# Fitting a nanobody to the helices and strands of a winged helix domain

A surface that sets nonpolar side chains beside hydroxyls and charges asks two things of a binder. It must cover the nonpolar groups closely, and it must supply partners for the polar groups it takes away from water. The surface here belongs to a winged helix-turn-helix domain-containing protein from Nitrobacteraceae, and the binder is a nanobody of 113 residues. Every structure described, like every gain, loss or lack of change in binding, is computed rather than measured.

Target sequence: MNTTSAMVAELNLKPLTKKTLNYLRHSGALTPLVFWSLYGSMALAQQINELRNAGFKVKTTMKIDEEGSRYPSYTLETA

Starting nanobody: EVQLVESGGGVVQPGGSLRLSCVASRIILSLRIIAWYRQTPGNQRDWLATILPNGSTRYADSVKGRFTVSRDNAKNTVYLQMNSLRPEDTALYYCRDRNVDYWGQGTLVTVSS

Co-folded model of the target and the binder:
Amino acid sequence: MNTTSAMVAELNLKPLTKKTLNYLRHSGALTPLVFWSLYGSMALAQQINELRNAGFKVKTTMKIDEEGSRYPSYTLETA
Amino acid sequence: EVQLVESGGGVVQPGGSLRLSCVASRIILSLRIIAWYRQTPGNQRDWLATILPNGSTRYADSVKGRFTVSRDNAKNTVYLQMNSLRPEDTALYYCRDRNVDYWGQGTLVTVSS
């Protein structure tokens, strides 16, 4: 996605999706527990899907917590 | 490169106290899940404590009531306050962003009479 197309896609994002994009750009990897702690929401996967549908390239990496539970970690790819 | 730097280790007597620091220069720690771990030679790293962006904390049973994790947002620093120290607490201590796979050099705590 080029810079002009990214700017147009960003203008059409819902508020929570914009917050998700801003975090990914400036703060690094985003996970469900961080998302819930910051925004009180369990809908991170939905926000990631909205970003992907809008043309943003978001990578999922699966991680394992201290109790052995798997969780996703999302990063923004900036090509 | 993101890097967390541990400091504040030293030699203390049993029953003593020590405060460890975890400082970052390229990330905002209040937006991350930061956890403390420790390791003795030949053993796996043990999780000790976690602090969430909203300030919520969790502790391993082995340190609950003796250790307190806190954060100073103005200094971008996470602390581990260790009270009632025991010889078994002797270890190399690490802080880490829970979601990254790298480890710092750690800070050594020795509890010895």
């Amino acid at each position: 996605m080029n810079t002009t197309s990214a700017m147009v896609a960003e203008l059409n994002l819902k508020p929570l999706t914009k917050k998700t994009l801003n975090y990914l750009r400036h703060s690094g990897a985003l996970t469900p527990l961080v998302f819930w702690s910051l925004y009180g929401s369990m809908a991170l996967a939905q926000q990631i899907n909205e970003l992907r549908n809008a043309g943003f390239k978001v990578k999922t990496t699966m991680k394992i917590d201290e109790e052995g539970s798997r969780y996703p970690s999302y990063t923004l790819e900036t090509a | 490169e993101v890097q967390l730097v541990e400091s504040g280790g030293g030699v203390v007597q049993p029953g003593g106290s020590l405060r460890l620091s975890c400082v970052a220069s390229r990330i905002i720690l209040s937006l991350r899940i930061i956890a403390w771990y420790r390791q003795t030679p030949g053993n796996q790293r043990d999780w000790l404590a976690t602090i969430l962006p909203n300030g919520s904390t969790r502790y391993a049973d082995s340190v609950k009531g003796r250790f307190t994790v806190s954060r100073d947002n103005a200094k971008n620093t996470v602390y581990l306050q260790m009270n009632s120290l025991r010889p078994e607490d002797t270890a190399l201590y690490y802080c880490r962003d829970r979601n990254v796979d790298y480890w710092g050099q750690g800070t050594l705590v020795t509890v010895s009479s």

Numbering runs sequentially along each chain and follows no antibody scheme.

In the starting model, the binder loops CDR1 and CDR2 meet the target's helices, where Y23, L33, V34, S37 and L38 lie. CDR3 reaches the target's strand residues K63, D65 and Y71. In a nearby target loop, E66 meets binder R98 and the framework residues Y37 and W47, while E67 pairs with binder R58. Each variant is made from, and compared with, the best design so far, called the template.

## The helical face and the strand edge

For L31->F in CDR1 with N54->L in CDR2, the predicted binding outlook is strongly negative. In the template, binder L31 rests against target L38 and hydrogen-bonds through its backbone to target Y23, while binder N54 bonds to target S37. Phenylalanine needs more room, and leucine has no amide to offer a hydroxyl. Either may matter, but the variant cannot be placed reliably on the target.

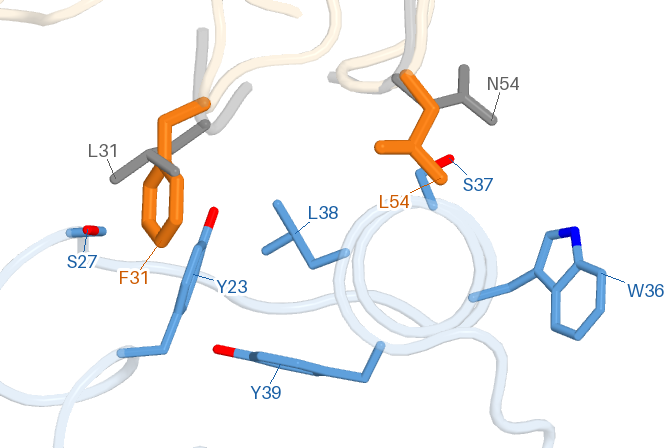
L31->F and N54->L near target Y23, S37 and L38, with old side chains in gray, new ones in orange and target residues in blue. Throughout, dashed lines are the polar contacts of just the one model drawn; the description keeps to bonds found in a majority of the models.

The computed effect of L31->P and N54->T on binding, judged against the template, is a large reduction. Proline restricts the backbone at a position that bonds to target Y23. Threonine remains polar, but may not reach target S37 as asparagine does. These are inferences from the old contacts, since no dependable model of the new complex emerges.

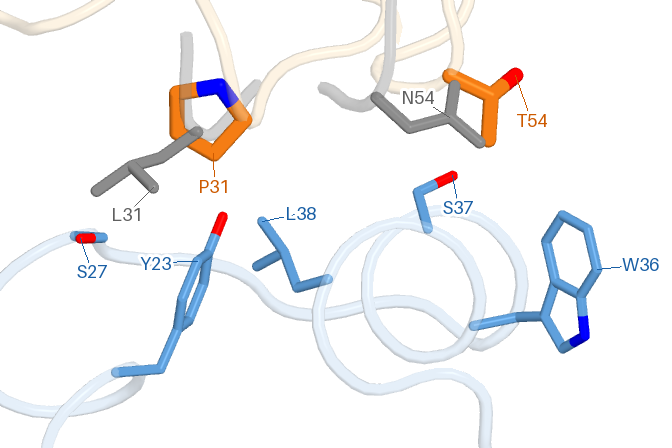
L31->P and N54->T beside target Y23, S37 and L38.

With P53->F in CDR2 and N99->H in CDR3, predicted binding deteriorates sharply relative to the template. Binder P53 lies against target S37 and L38, and binder N99 hydrogen-bonds to target K63 and Y71. Aromatic rings could crowd both sites, although the variant's position is too uncertain to show this. The starting design remains the template.

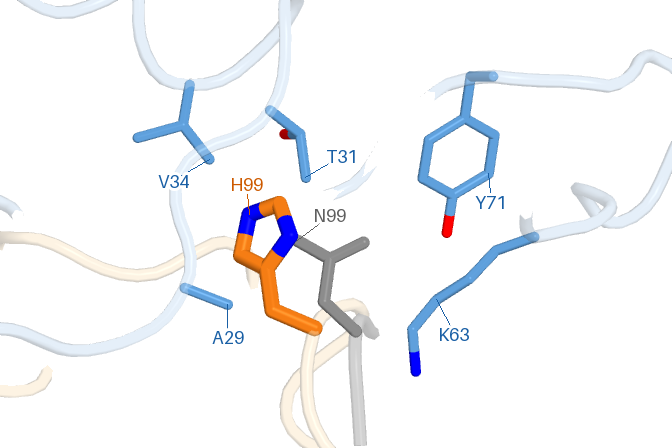
N99->H, laid onto the template's pose, near target T31, K63 and Y71.

## CDR1 at the end of a helix

Once S30->G and R32->K are made in CDR1, the binder is predicted to hold the target much more tightly. Binder S30 only grazes target L38, and glycine makes no lasting contact. Binder R32 hydrogen-bonds to target Y23 and the backbone of S27 and A29, whereas lysine keeps only the bond to S27.

The contacts alone do not explain the gain. Glycine may let the loop relax, or lysine's compact charged tip may suit the helix end better than a broad guanidinium group. Both mutations enter the template.

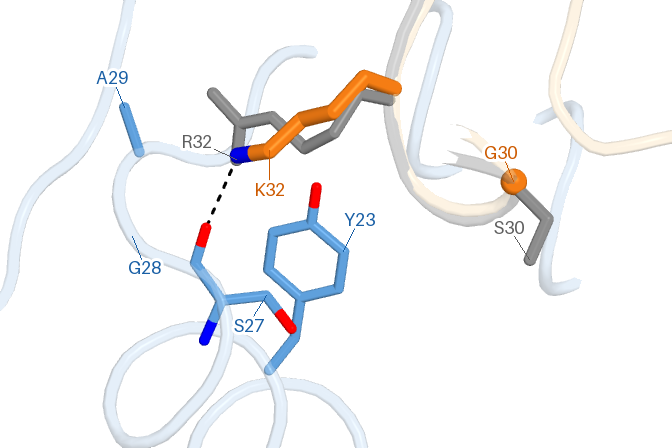
S30->G and R32->K with target Y23, S27, G28 and A29.

## The CDR2 turn and the acidic loop

The computed outlook for P53->I with S56->R, both in CDR2, is strongly unfavorable. Isoleucine removes the proline ring that sits against target S37 and L38 and probably shapes the turn. Arginine adds length and charge where binder S56 has no regular partner. Without a trustworthy pose, the new contacts are unknown.

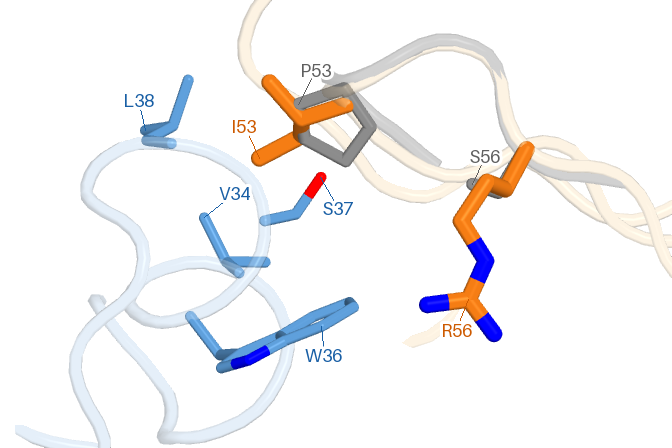
P53->I and S56->R, laid onto the template's pose, near target W36, S37 and L38.

The expected effect of P53->Y and R58->L is a large loss of binding. Besides putting a bulky ring in the CDR2 turn, this variant removes the charge with which binder R58 forms a salt bridge to target E67. Leucine cannot replace that pairing, and the model settles on no clear arrangement.

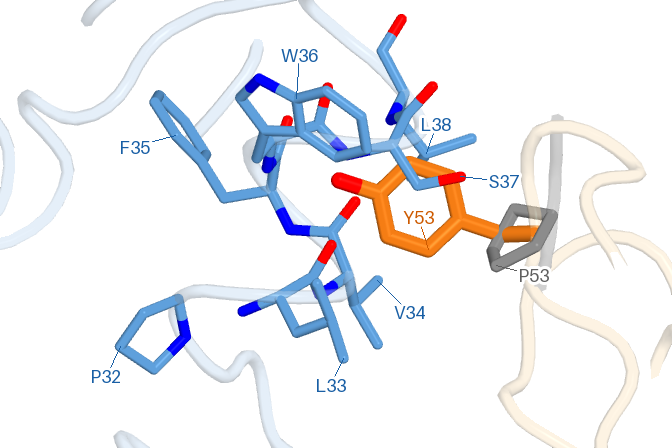
P53->Y, laid onto the template's pose, among target V34, S37 and L38.

With I33->M in CDR1 and R98->E in CDR3, modelled binding falls steeply. Binder I33 covers the nonpolar target residues L33 and V34, and binder R98 forms a salt bridge with target E66. The variant's placement is unresolved, but flexible methionine may fit less snugly, and glutamate would bring like charges together.

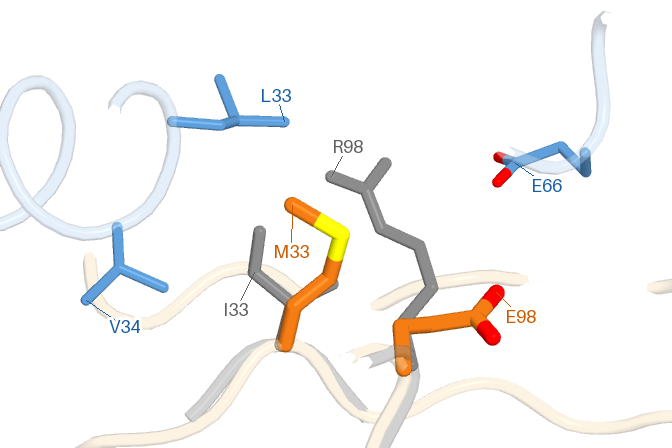
I33->M and R98->E, laid onto the template's pose, with target L33, V34 and E66.

## CDR3 at the strands, and the margins of the helical patch

Once L31->Q and N99->Y are in place, the binder is expected to bind far more loosely. Glutamine puts a polar amide where leucine meets target L38. In this template, binder N99 nestles against target T31 and K63 and hydrogen-bonds to K63, Y71 and S73, a niche that may be too small for tyrosine. No reliable structure is available to confirm either explanation.

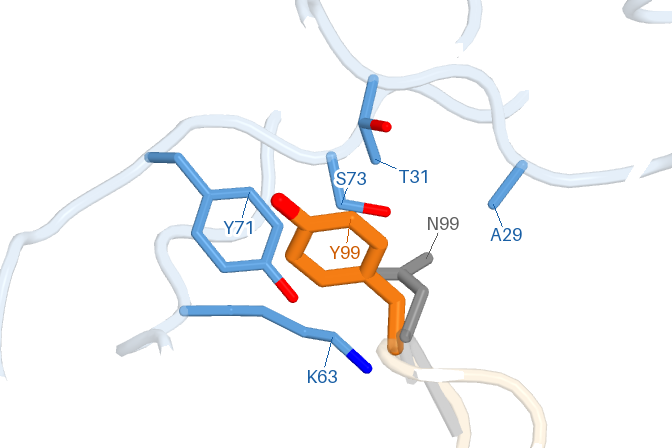
N99->Y, laid onto the template's pose, near target T31, K63, Y71 and S73.

For S56->I with N99->D, the predicted binding outlook is positive. Binder I56 lies against target W36, giving the indole ring a nonpolar partner that serine did not provide. Binder D99, close to asparagine in shape, still touches target T31 and bonds to Y71. It gains a hydrogen bond to T31 and gives up the contacts with K63 and S73.

Nearby, binder D101 gains a salt bridge to target K63, and binder R98 trades its salt bridge with target E66 for contact with the ring of Y71. The benefit could come from either mutation or from this rearrangement. Both mutations are carried forward.

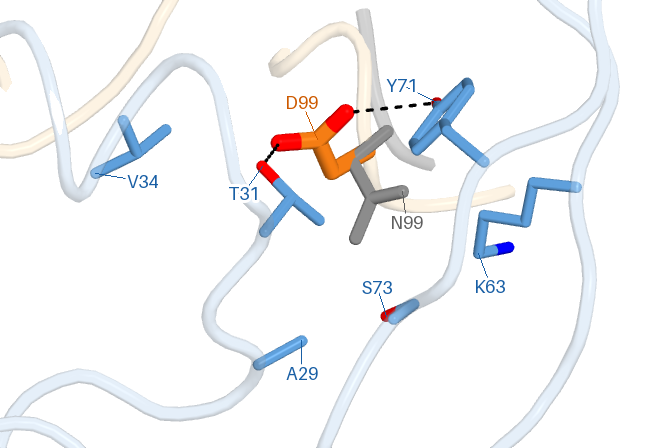
N99->D with target T31, K63, Y71 and S73.

## Packing along the helices

Judged against this new template, the computed effect of I33->N and P53->N is a large reduction in binding. Binder I33 and P53 together cover target L33, V34 and L38. Amides would probably shed water there without finding good hydrogen-bond partners, though the modelled complex is too doubtful to inspect.

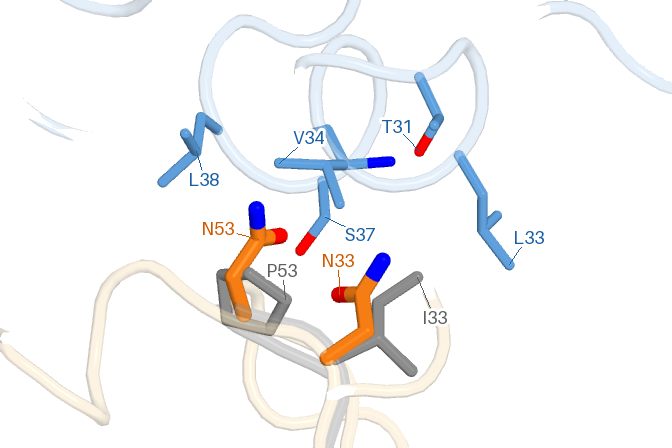
I33->N and P53->N, laid onto the template's pose, against target L33, V34, S37 and L38.

With K32->R in CDR1 and V100->F in CDR3, predicted binding deteriorates. Arginine keeps the hydrogen bond to the backbone of target S27 but loses lysine's close fit against that residue. Binder F100 reaches target S27, G28 and A29, where valine has no steady contact, while the salt bridge from binder D101 to target K63 disappears. The added contact apparently fails to repay what is disturbed, and neither mutation is kept.

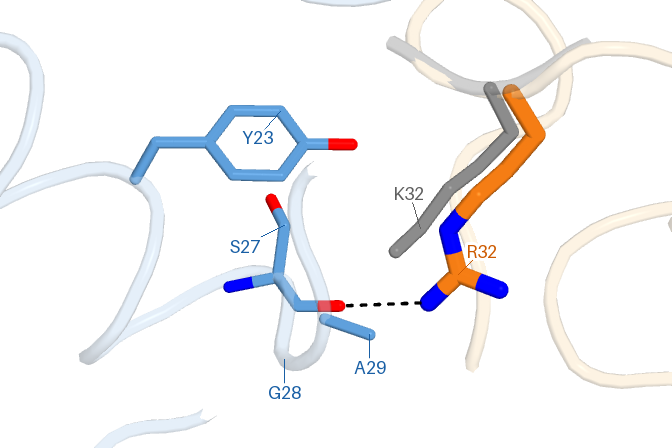
K32->R beside target Y23, S27, G28 and A29.

Once CDR2 carries N54->W and I56->V, the binder is predicted to bind much more weakly. Tryptophan bonds to the backbone of target S37 and leans on L38, but lacks asparagine's fuller engagement of S37. Valine, one carbon smaller than isoleucine, no longer holds against target W36. Both losses plausibly contribute.

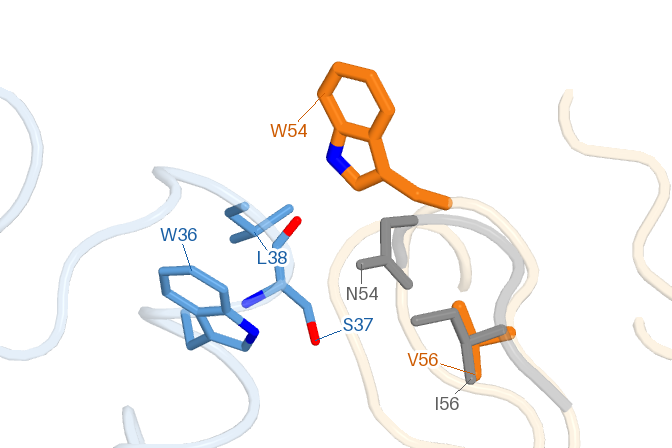
N54->W and I56->V with target W36, S37 and L38.

The modelled outlook for L52->N with P53->L is strongly negative. In the template, these CDR2 neighbors lie across target L33, S37 and L38. Asparagine makes that surface more polar, and leucine removes proline's backbone restraint. The turn may lose its fit, but the variant yields no credible geometry.

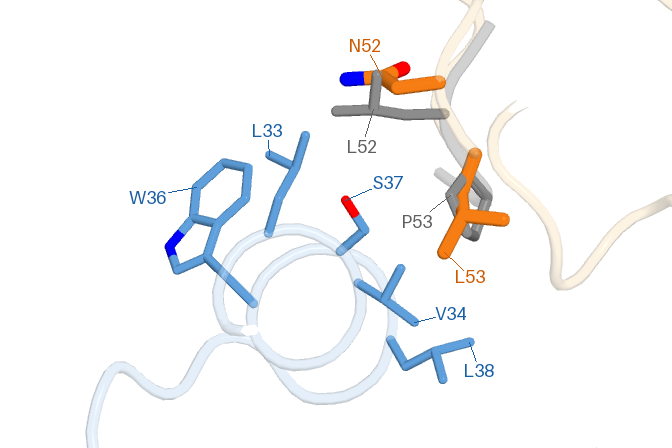
L52->N and P53->L near target L33, S37 and L38.

The predicted effect of P53->F and R58->Q is a steep drop in binding. Glutamine can form hydrogen bonds but cannot reproduce the salt bridge to target E67, and phenylalanine may be too large beside target S37 and L38. The binding mode is again uncertain. Every replacement of binder P53 has fared badly, which suggests a need for proline, although each comes with a second mutation.

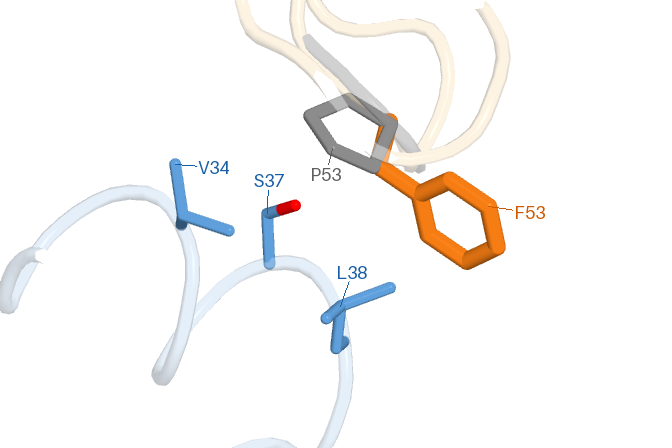
P53->F with target V34, S37 and L38.

With K32->L and L52->Q, computed binding worsens greatly. Binder L32 has no amine to donate to the backbone of target S27, and only brushes Y23 and S27. Binder Q52 still touches target L33 but loses S37. The contacts of binder I56 with target W36 and of binder D101 with target K63 also vanish, suggesting a disturbance that spreads across the interface.

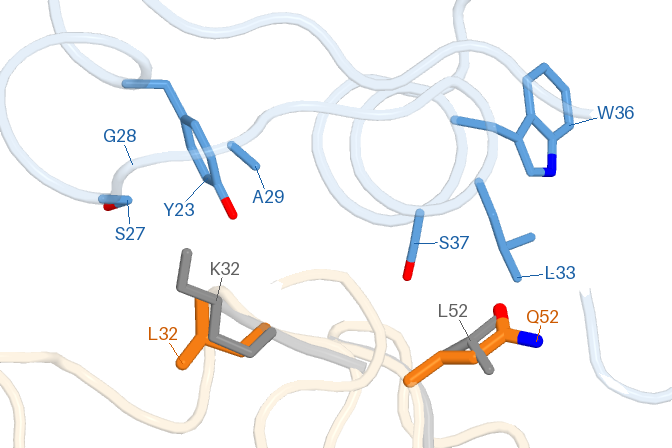
K32->L and L52->Q with target Y23, S27, L33 and S37.

## The CDR1 and CDR3 flanks

Once L31->I and D99->T are introduced, the binder is expected to grip the target far less firmly. Isoleucine is as nonpolar as leucine but branches nearer the backbone, which may spoil the fit at target Y23 and L38. Threonine lacks the carboxylate that suits the hydroxyls of target T31 and Y71. Where the new side chains sit cannot be established.

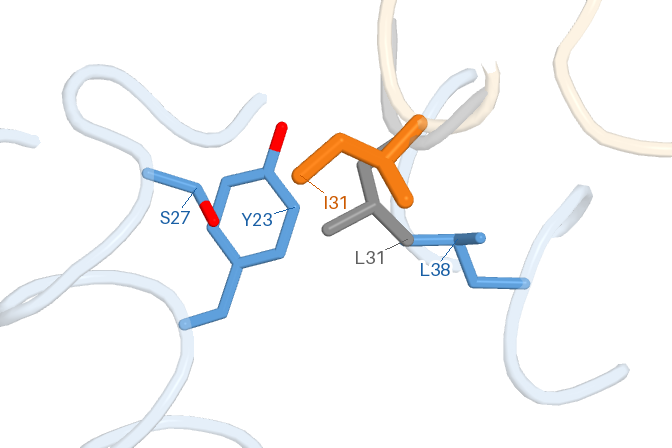
L31->I beside target Y23, S27 and L38.

For L29->I in CDR1 with V100->F in CDR3, the predicted binding outlook is about neutral, and the template stands. Neither position keeps up a contact with the target, before or after. This tolerance of F100 hints that K32->R caused the earlier loss when paired with it, but the ring reaches the target only in that earlier variant, so the inference is tentative.

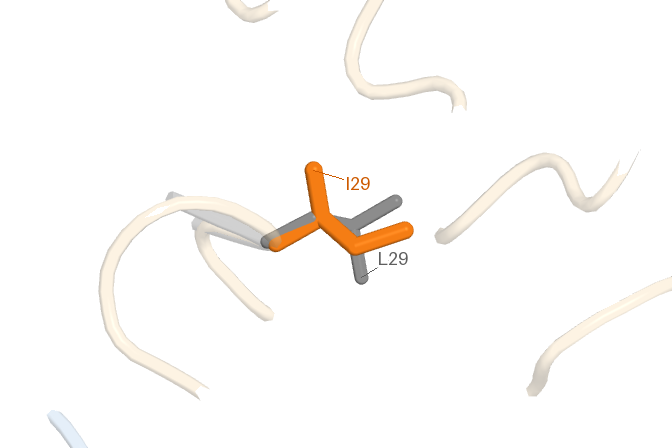
L29->I, with no target residue near enough to be drawn.

## The interface as a whole

The best design overall carries S30->G, R32->K, S56->I and N99->D. It is predicted to bind far better than the starting nanobody, and its interface is modelled with confidence.

Final nanobody: EVQLVESGGGVVQPGGSLRLSCVASRIILGLKIIAWYRQTPGNQRDWLATILPNGITRYADSVKGRFTVSRDNAKNTVYLQMNSLRPEDTALYYCRDRDVDYWGQGTLVTVSS

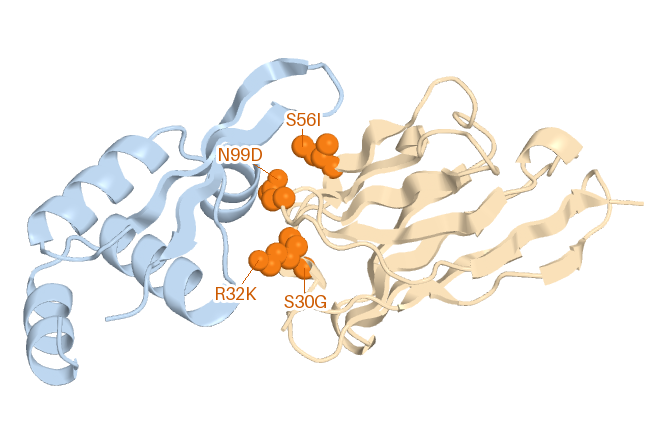
The final complex, with the target in pale blue, the binder in pale orange and side chains that differ from the start as orange spheres.

On the target's helices, the predictions favor closely fitted, nonaromatic hydrophobic side chains: binder L31, I33, L52 and P53 over target L33, V34 and L38, and binder I56 against target W36. Around this patch they favor matched polar groups. Binder K32, accompanied by G30, bonds to the backbone of target S27, binder N54 to target S37, and a compact binder D99 to target T31 and Y71. Binder R58 and D101 supply opposite charges for target E67 and K63, while binder R98 lies against target Y71.

The predictions disfavor variants that replace binder P53, put polar residues at binder positions 31, 33 or 52, bring large rings to 54 or 99, or remove the positive charge at 32, 58 or 98. Because all mutations come in pairs, these preferences are inferred from combinations. Together they point to a site where exact shape and well-placed polar partners count for more than added bulk.